Design review of a nanobody against a bacterial Immunity protein 45 domain-containing protein

This site on a bacterial Immunity protein 45 domain-containing protein asks a binder to satisfy several kinds of chemistry at once. A strand offers backbone groups for hydrogen bonding, while the surrounding loops and a helix mix aromatic and aliphatic side chains with charged ones. A binder has to cover the greasy surfaces without leaving polar groups buried and unpaired.

The target sequence, which may be one domain of the protein, is: MKLIDLNKNIERGAILRCKGKYPYEDYVDFMVIEQQKQYSLLVASGYKAGLTFVHLPQESIPKDNEGYAIDIEWLKLNWNKWGYIDCPIDEVHIIYKDPPNHFYDS

The starting nanobody is: EVQLVESGGGLVQPGGSLRLSCAASGFPFNFITMSWVRQAPGKGLEWVADIDPDGNETYYVDSVKGRFTISRDNAKKSLYLQMNSLRAEDTAVYYCARDLFFSSSVDGLGHRGQGTLVTVSS

Backbone model:
Amino acid sequence: MKLIDLNKNIERGAILRCKGKYPYEDYVDFMVIEQQKQYSLLVASGYKAGLTFVHLPQESIPKDNEGYAIDIEWLKLNWNKWGYIDCPIDEVHIIYKDPPNHFYDS
Amino acid sequence: EVQLVESGGGLVQPGGSLRLSCAASGFPFNFITMSWVRQAPGKGLEWVADIDPDGNETYYVDSVKGRFTISRDNAKKSLYLQMNSLRAEDTAVYYCARDLFFSSSVDGLGHRGQGTLVTVSS
Repeated sequence: MKLIDLNKNIERGAILRCKGKYPYEDYVDFMVIEQQKQYSLLVASGYKAGLTFVHLPQESIPKDNEGYAIDIEWLKLNWNKWGYIDCPIDEVHIIYKDPPNHFYDS
Repeated sequence: EVQLVESGGGLVQPGGSLRLSCAASGFPFNFITMSWVRQAPGKGLEWVADIDPDGNETYYVDSVKGRFTISRDNAKKSLYLQMNSLRAEDTAVYYCARDLFFSSSVDGLGHRGQGTLVTVSS
């Protein structure tokens, strides 16, 4: 699903998949993580997996909803400053770890 | 406006040392992993080192481990590369980058500095 089509705030554990440019591979994944009541994007794919990409500011957290890590409207407006700007925001995909229909087939 | 200004390059003999600096402005430097990358004459870009936003974790390409040290000063919004035991193959233009600003296109080189030339020659 494209990030720009998302109409809800982003939860911890969500993955932002981007077309990558060197030093990243052809695609790079960023996982939304929580550390010490702060949220960050962690590289979740390729050679640089496990490295912090950015610590997000407190303004990124929805004021009215403690269940979400990132305000979707804040992220859309601030991608060009805080995001992976080698991937335009309209090419960013969000991926949730929902199991596929057949993942737990018996 | 994003600005990255590298300095400290020059001509040095093999086995010598140089310290590169990068002054950053116009973006949240203190919150972002920063990188040094280099480009040898006639070759592509090579990632050299990363340092996390807090300065606690550093990572290097194998060819420079033990010789180069990346560091940052968040109060001054500055990034550094201490280069020791320099070799001829370290000759390159060195760029500081927020790990985001590389492009292969002529007009889309990304948001990086002009670079600083390091020449290692006898």

Residues are numbered sequentially along each chain, not by an antibody convention. All structures, and all judgments of whether binding rises, falls or holds, are computed rather than measured.

In the starting model, Phe31 and Thr33 of the binder's CDR1 pair backbone to backbone with target His55 and Phe53. Binder Pro53 in CDR2 rests on target Thr52 and His55, and the binder's framework Trp47 lies against target Tyr22, Pro23 and Tyr47. Binder Asp50 and Asp99 form salt bridges with target Lys48. Each candidate is made from and compared with the best design so far, called the reference.

D99N, in CDR3, is predicted to stabilize the complex. The aspartate touches and hydrogen-bonds to target Tyr24 besides pairing with Lys48, whereas the asparagine lies against target Phe53. Binder Tyr59 gains contact with target Lys48, and binder Arg98 loses its hydrogen bond to the backbone of target Lys81. A neutral amide may be easier to bury beside aromatic rings, especially with binder Asp50 already balancing Lys48. This candidate becomes the reference.

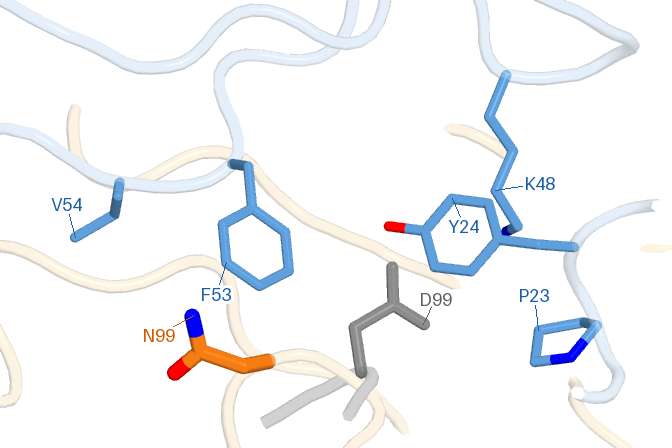
D99N beside target Tyr24, Lys48 and Phe53, with the old side chain in gray, the new one in orange and target residues in blue. Here and below, any dashes link polar atoms that lie close in one sampled model; the description keeps to bonds found in a majority of the models.

With T33W in CDR1, predicted affinity decreases sharply. The threonine fits against target Leu51 and Phe53 and hydrogen-bonds to the backbone of Thr52 and Phe53. The tryptophan candidate cannot be placed reliably on the target, so its contacts are unknown. An indole is probably too large where the backbones approach so closely.

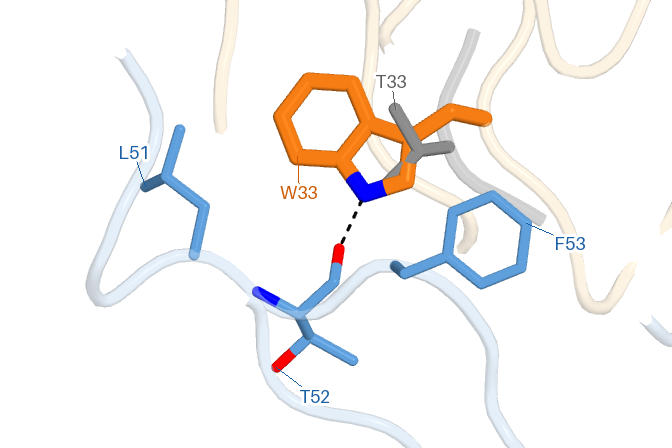
T33W with target Leu51, Thr52 and Phe53.

P28A+P53R replaces prolines in CDR1 and CDR2, and predicted binding is greatly reduced. In the reference, binder Pro28 lies on target Lys81 and Trp82, and binder Pro53 on target Thr52 and His55. The candidate has no dependable bound arrangement. Either substitution could remove a snug contact or loosen a loop, and their effects cannot be separated here.

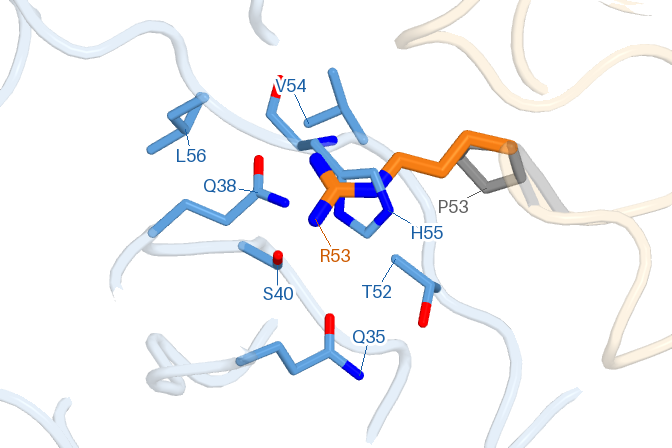
P53R, laid onto the reference pose, near target Gln38, Thr52, Val54 and His55.

T33A+L100A, in CDR1 and CDR3, increases predicted affinity, and both substitutions are carried forward. Binder Ala33 gives up the hydroxyl's bond to target Thr52 but keeps the backbone pairing with Phe53 and the contacts with Leu51 and Phe53. Binder Leu100 only grazes target Asp86, whereas Ala100 settles against target Ile85. Binder Arg98 regains its bond to target Lys81, while binder Tyr59 leaves target Lys48. Smaller side chains may let the loops seat more comfortably, though neither substitution can be credited alone.

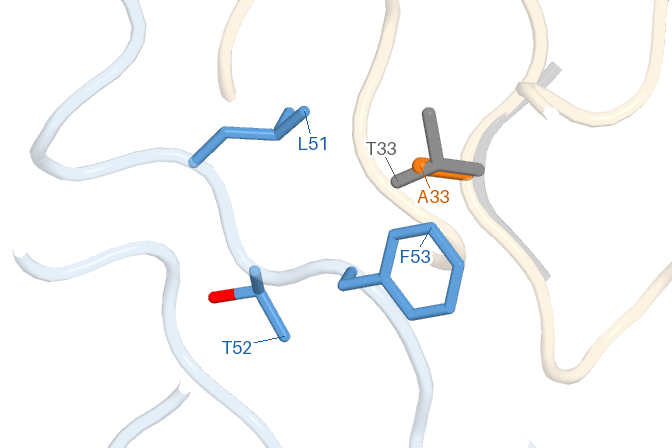
T33A beside target Leu51, Thr52 and Phe53.

The modelled interaction gets much weaker with P53S+H111M, in CDR2 and CDR3. The serine hydrogen-bonds to target His55 in place of the proline's packing on Thr52 and His55. Binder residue 111 touches target Ile85 as either histidine or methionine, but binder Ala100 loses that contact. New contacts from binder Asp50 and Tyr59 around target Lys48 do not compensate. Loss of the proline ring is a plausible cause, although the methionine may contribute.

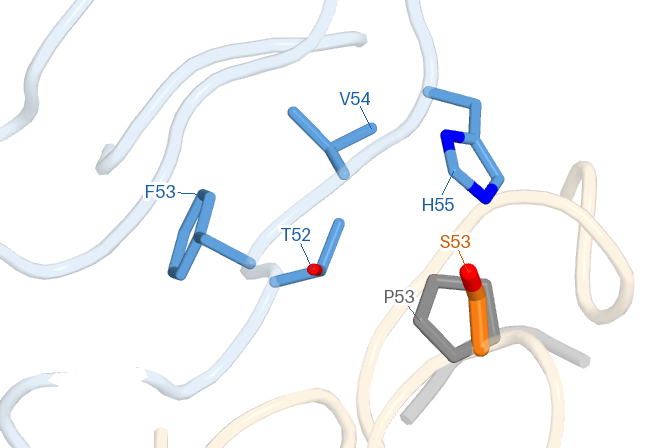
P53S with target Thr52, Phe53, Val54 and His55.

I32L+D107S, in CDR1 and CDR3, leaves predicted binding essentially unchanged, so the reference stays. Binder Ile32 sits at the fringe of target Phe53, Val54 and Lys81, and leucine makes firmer contact with Val54. Binder Asp107 brushes target Asn80 and Lys81, while serine makes no lasting contact. The effects may both be small, or they may cancel.

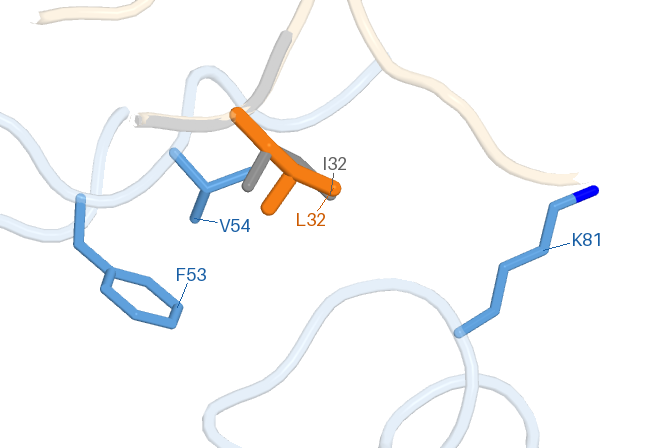
I32L near target Phe53, Val54 and Lys81.

A100R, in CDR3, is predicted to destabilize the complex. The arginine exchanges alanine's contact with target Ile85 for contact with target Phe53 and a hydrogen bond to the Lys81 backbone. Binder Arg98 loses its own bond to that backbone, so the new bond is effectively a replacement. Confining a long, charged side chain may cost more than it returns, even with an added bond from binder Asn99 to target Tyr24.

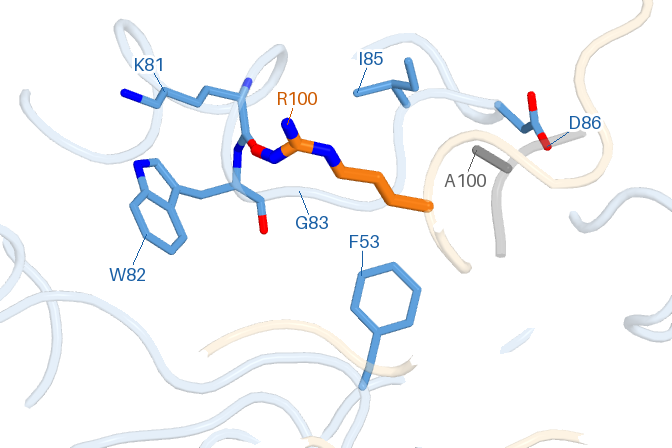
A100R among target Phe53, Lys81, Trp82 and Ile85.

Predicted affinity holds about level with R98K, also in CDR3, and the substitution is not kept. The lysine has no persistent target contact, so the arginine's bond to the target Lys81 backbone disappears, as does the contact of binder Ala100 with target Ile85. Those interactions appear to contribute little.

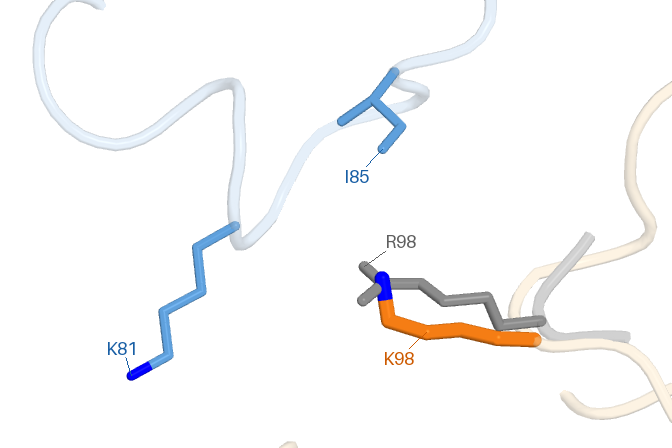
R98K with target Lys81 and Ile85.

A33D, in CDR1, reduces predicted binding. The aspartate preserves alanine's backbone pairing and contact with target Phe53 but no longer touches target Leu51. Binder Asp50 also parts from that leucine, and binder Trp47 from target Lys48, while binder Asp54 gains contact with target His55. A carboxylate probably pays too much to shed its water against this nonpolar patch.

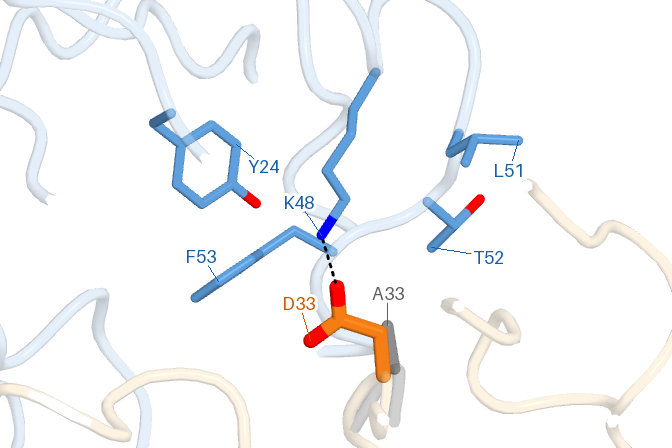
A33D near target Lys48, Leu51, Thr52 and Phe53.

V106A, in CDR3, makes no appreciable difference to the modelled interaction and is not retained. Neither valine nor alanine stays in contact with the target, which fits the lack of response to a trimmed side chain.

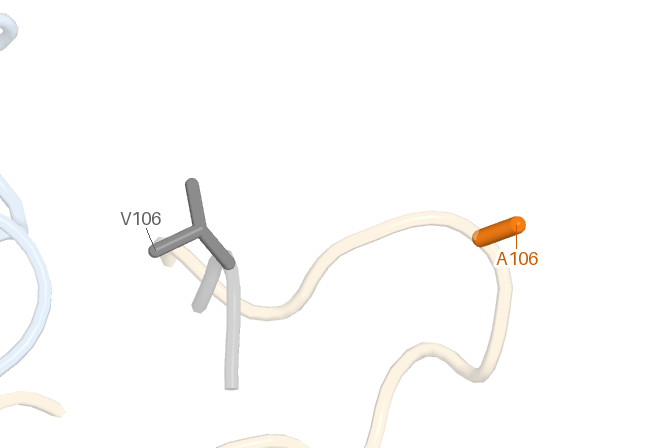
V106A, with the old binder laid onto the new pose and no target residue near enough to draw.

With D52E in CDR2, predicted affinity decreases. The aspartate only skims target Leu51 and Thr52, whereas the glutamate presses on both and hydrogen-bonds to the Thr52 backbone. These added contacts do not explain the loss. Since the charge is the same, the extra length or flexibility may be the liability.

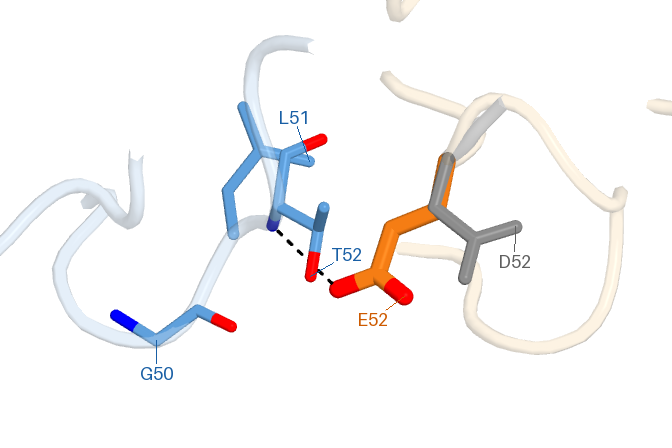
D52E beside target Gly50, Leu51 and Thr52.

Predicted binding is about the same with V106L in CDR3, and the reference stands. Like valine, leucine finds no regular partner on the target. Binder Ala100 slips off target Ile85, again without an evident penalty.

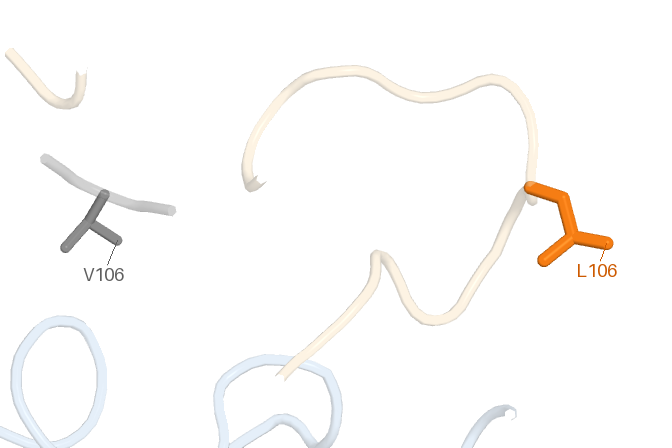
V106L, with the old binder laid onto the new pose and no target residue within drawing range.

I51F+D52Y, in CDR2, is predicted to destabilize the complex severely. Binder Ile51 lightly touches target Leu51, and phenylalanine loses even that. Tyrosine turns the aspartate's glancing contact into packing on the same leucine. The binder shifts, bringing its Ile32, Arg98 and Asn99 against target Phe53, Ile85 and Tyr84, respectively. Meanwhile, binder Ala33 loses its packing on target Leu51 and Phe53, and binder Trp47 its backbone hydrogen bond to target Tyr22. The added bulk seems to lever the binder out of its seat.

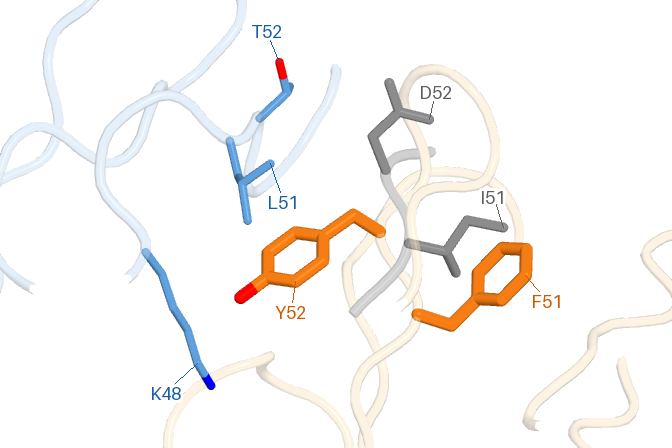
I51F+D52Y with target Lys48, Leu51 and Thr52.

P53L, in CDR2, makes the modelled interaction far weaker. Where proline fits against target Thr52 and His55, leucine yields no trustworthy placement of the binder. Because this substitution comes alone, it suggests that hydrophobicity is not enough here, and that proline's compact ring or backbone restraint matters.

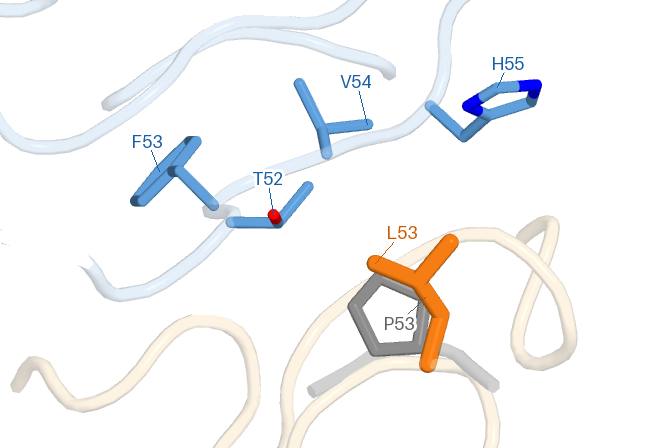
P53L near target Thr52, Phe53, Val54 and His55.

D52Y on its own lowers predicted affinity steeply. The tyrosine lies against target Leu51 and Thr52, which the aspartate scarcely reaches, and binder Arg98 and Phe101 pick up contacts with target Asn80 and Pro23. Yet the packing of binder Ala33 and the bond from binder Trp47 to target Tyr22 are lost again. The tyrosine is thus enough to cause this disruption without I51F, probably through crowding.

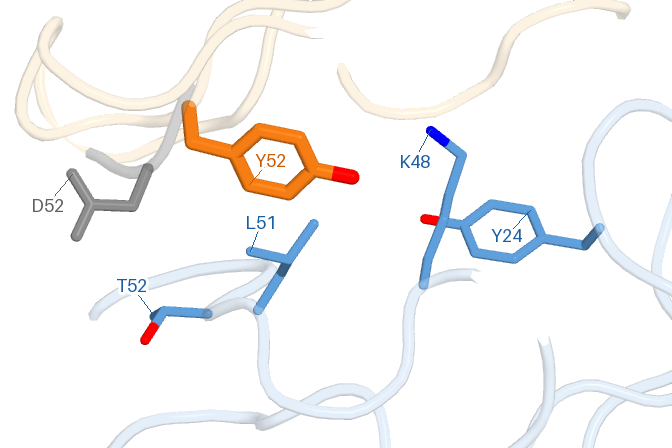
D52Y among target Tyr24, Lys48, Leu51 and Thr52.

With I32F in CDR1, predicted binding is improved, and the candidate becomes the reference. In place of isoleucine's marginal contacts, the phenyl ring rests on target Val54 and Trp82. Binder Phe31 gains contact with target Leu56 and Pro57, and binder Asp50 packs against target Lys48, while binder Pro28 and Arg98 let go of target Lys81. The earlier leucine candidate reaches Val54 without a net benefit, so extending an aromatic ring to Trp82 may be what counts.

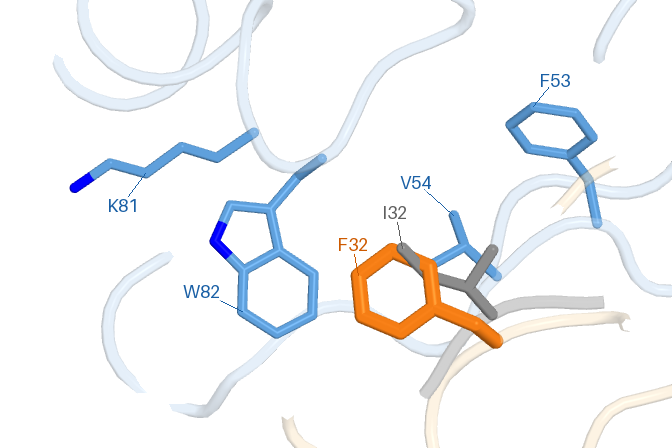
I32F beside target Phe53, Val54, Lys81 and Trp82.

D52L, in CDR2, greatly reduces predicted binding. Leucine makes fuller contact with target Leu51 and Thr52 than aspartate does, and the backbone of binder Asn99 gains a bond to target Tyr24. However, binder Asp50 and Tyr59 lose their packing on target Lys48, and Tyr59 its bond to the backbone of target Ala49. A bulkier, uncharged residue here apparently disturbs more valuable contacts nearby.

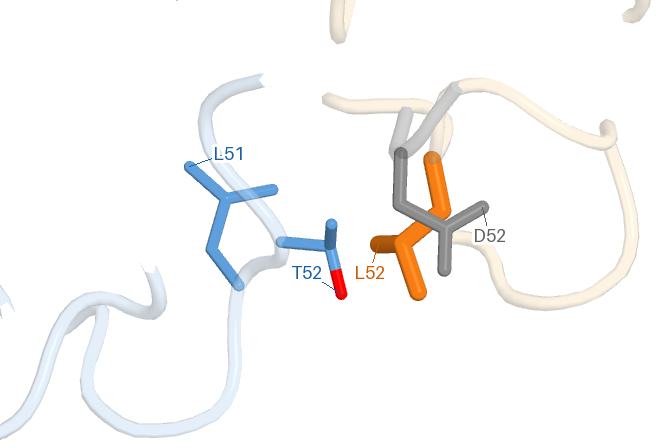
D52L with target Leu51 and Thr52.

The best design overall carries I32F+T33A+D99N+L100A. Its predicted binding is much stronger than that of the starting nanobody, and its interface is modelled with confidence.

Its sequence is: EVQLVESGGGLVQPGGSLRLSCAASGFPFNFFAMSWVRQAPGKGLEWVADIDPDGNETYYVDSVKGRFTISRDNAKKSLYLQMNSLRAEDTAVYYCARNAFFSSSVDGLGHRGQGTLVTVSS

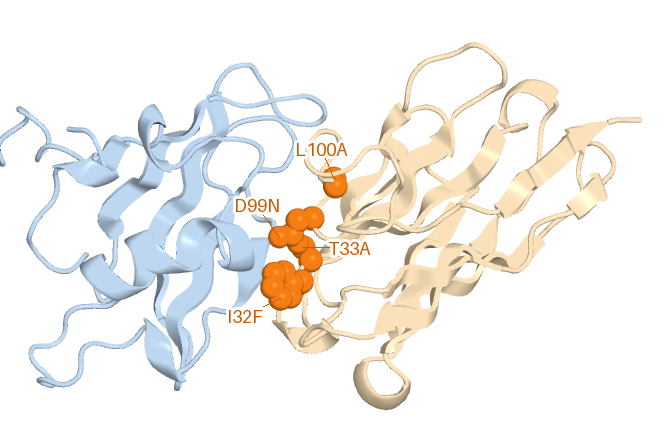
The whole final complex, with the target in pale blue, the binder in pale orange and the side chains that differ from the start as orange spheres.

The predictions favor a binder whose CDR1 pairs with the target strand at Phe53 and His55 and covers the nonpolar surface alongside. That means aromatic rings at binder positions 31 and 32, against target Trp82 and its neighbours, and a small, uncharged residue at 33, where tryptophan and aspartate both fare poorly. In the binder's CDR3, neutral Asn99 is preferred to aspartate, and alanine at 100 to arginine. Binder position 106 tolerates smaller or larger aliphatic residues, and 98 accepts lysine.

The modelled interface also rests on contacts whose importance is untested. Binder Trp47 and Phe102 cover target Tyr22 and Pro23, binder Asp50 and Tyr59 hold target Lys48 and Leu51, and the binder's framework Tyr60, Asp62 and Lys65 hydrogen-bond to target Tyr47.

In the binder's CDR2, the predictions favor keeping Asp52 and Pro53. Every candidate without that proline fares far worse, and every larger residue tried at 52 lowers predicted affinity despite touching more of the target, the uncharged ones most of all. The main things to avoid are bulk at binder positions 33 and 52, negative charge next to target Phe53, and loss of the CDR2 proline.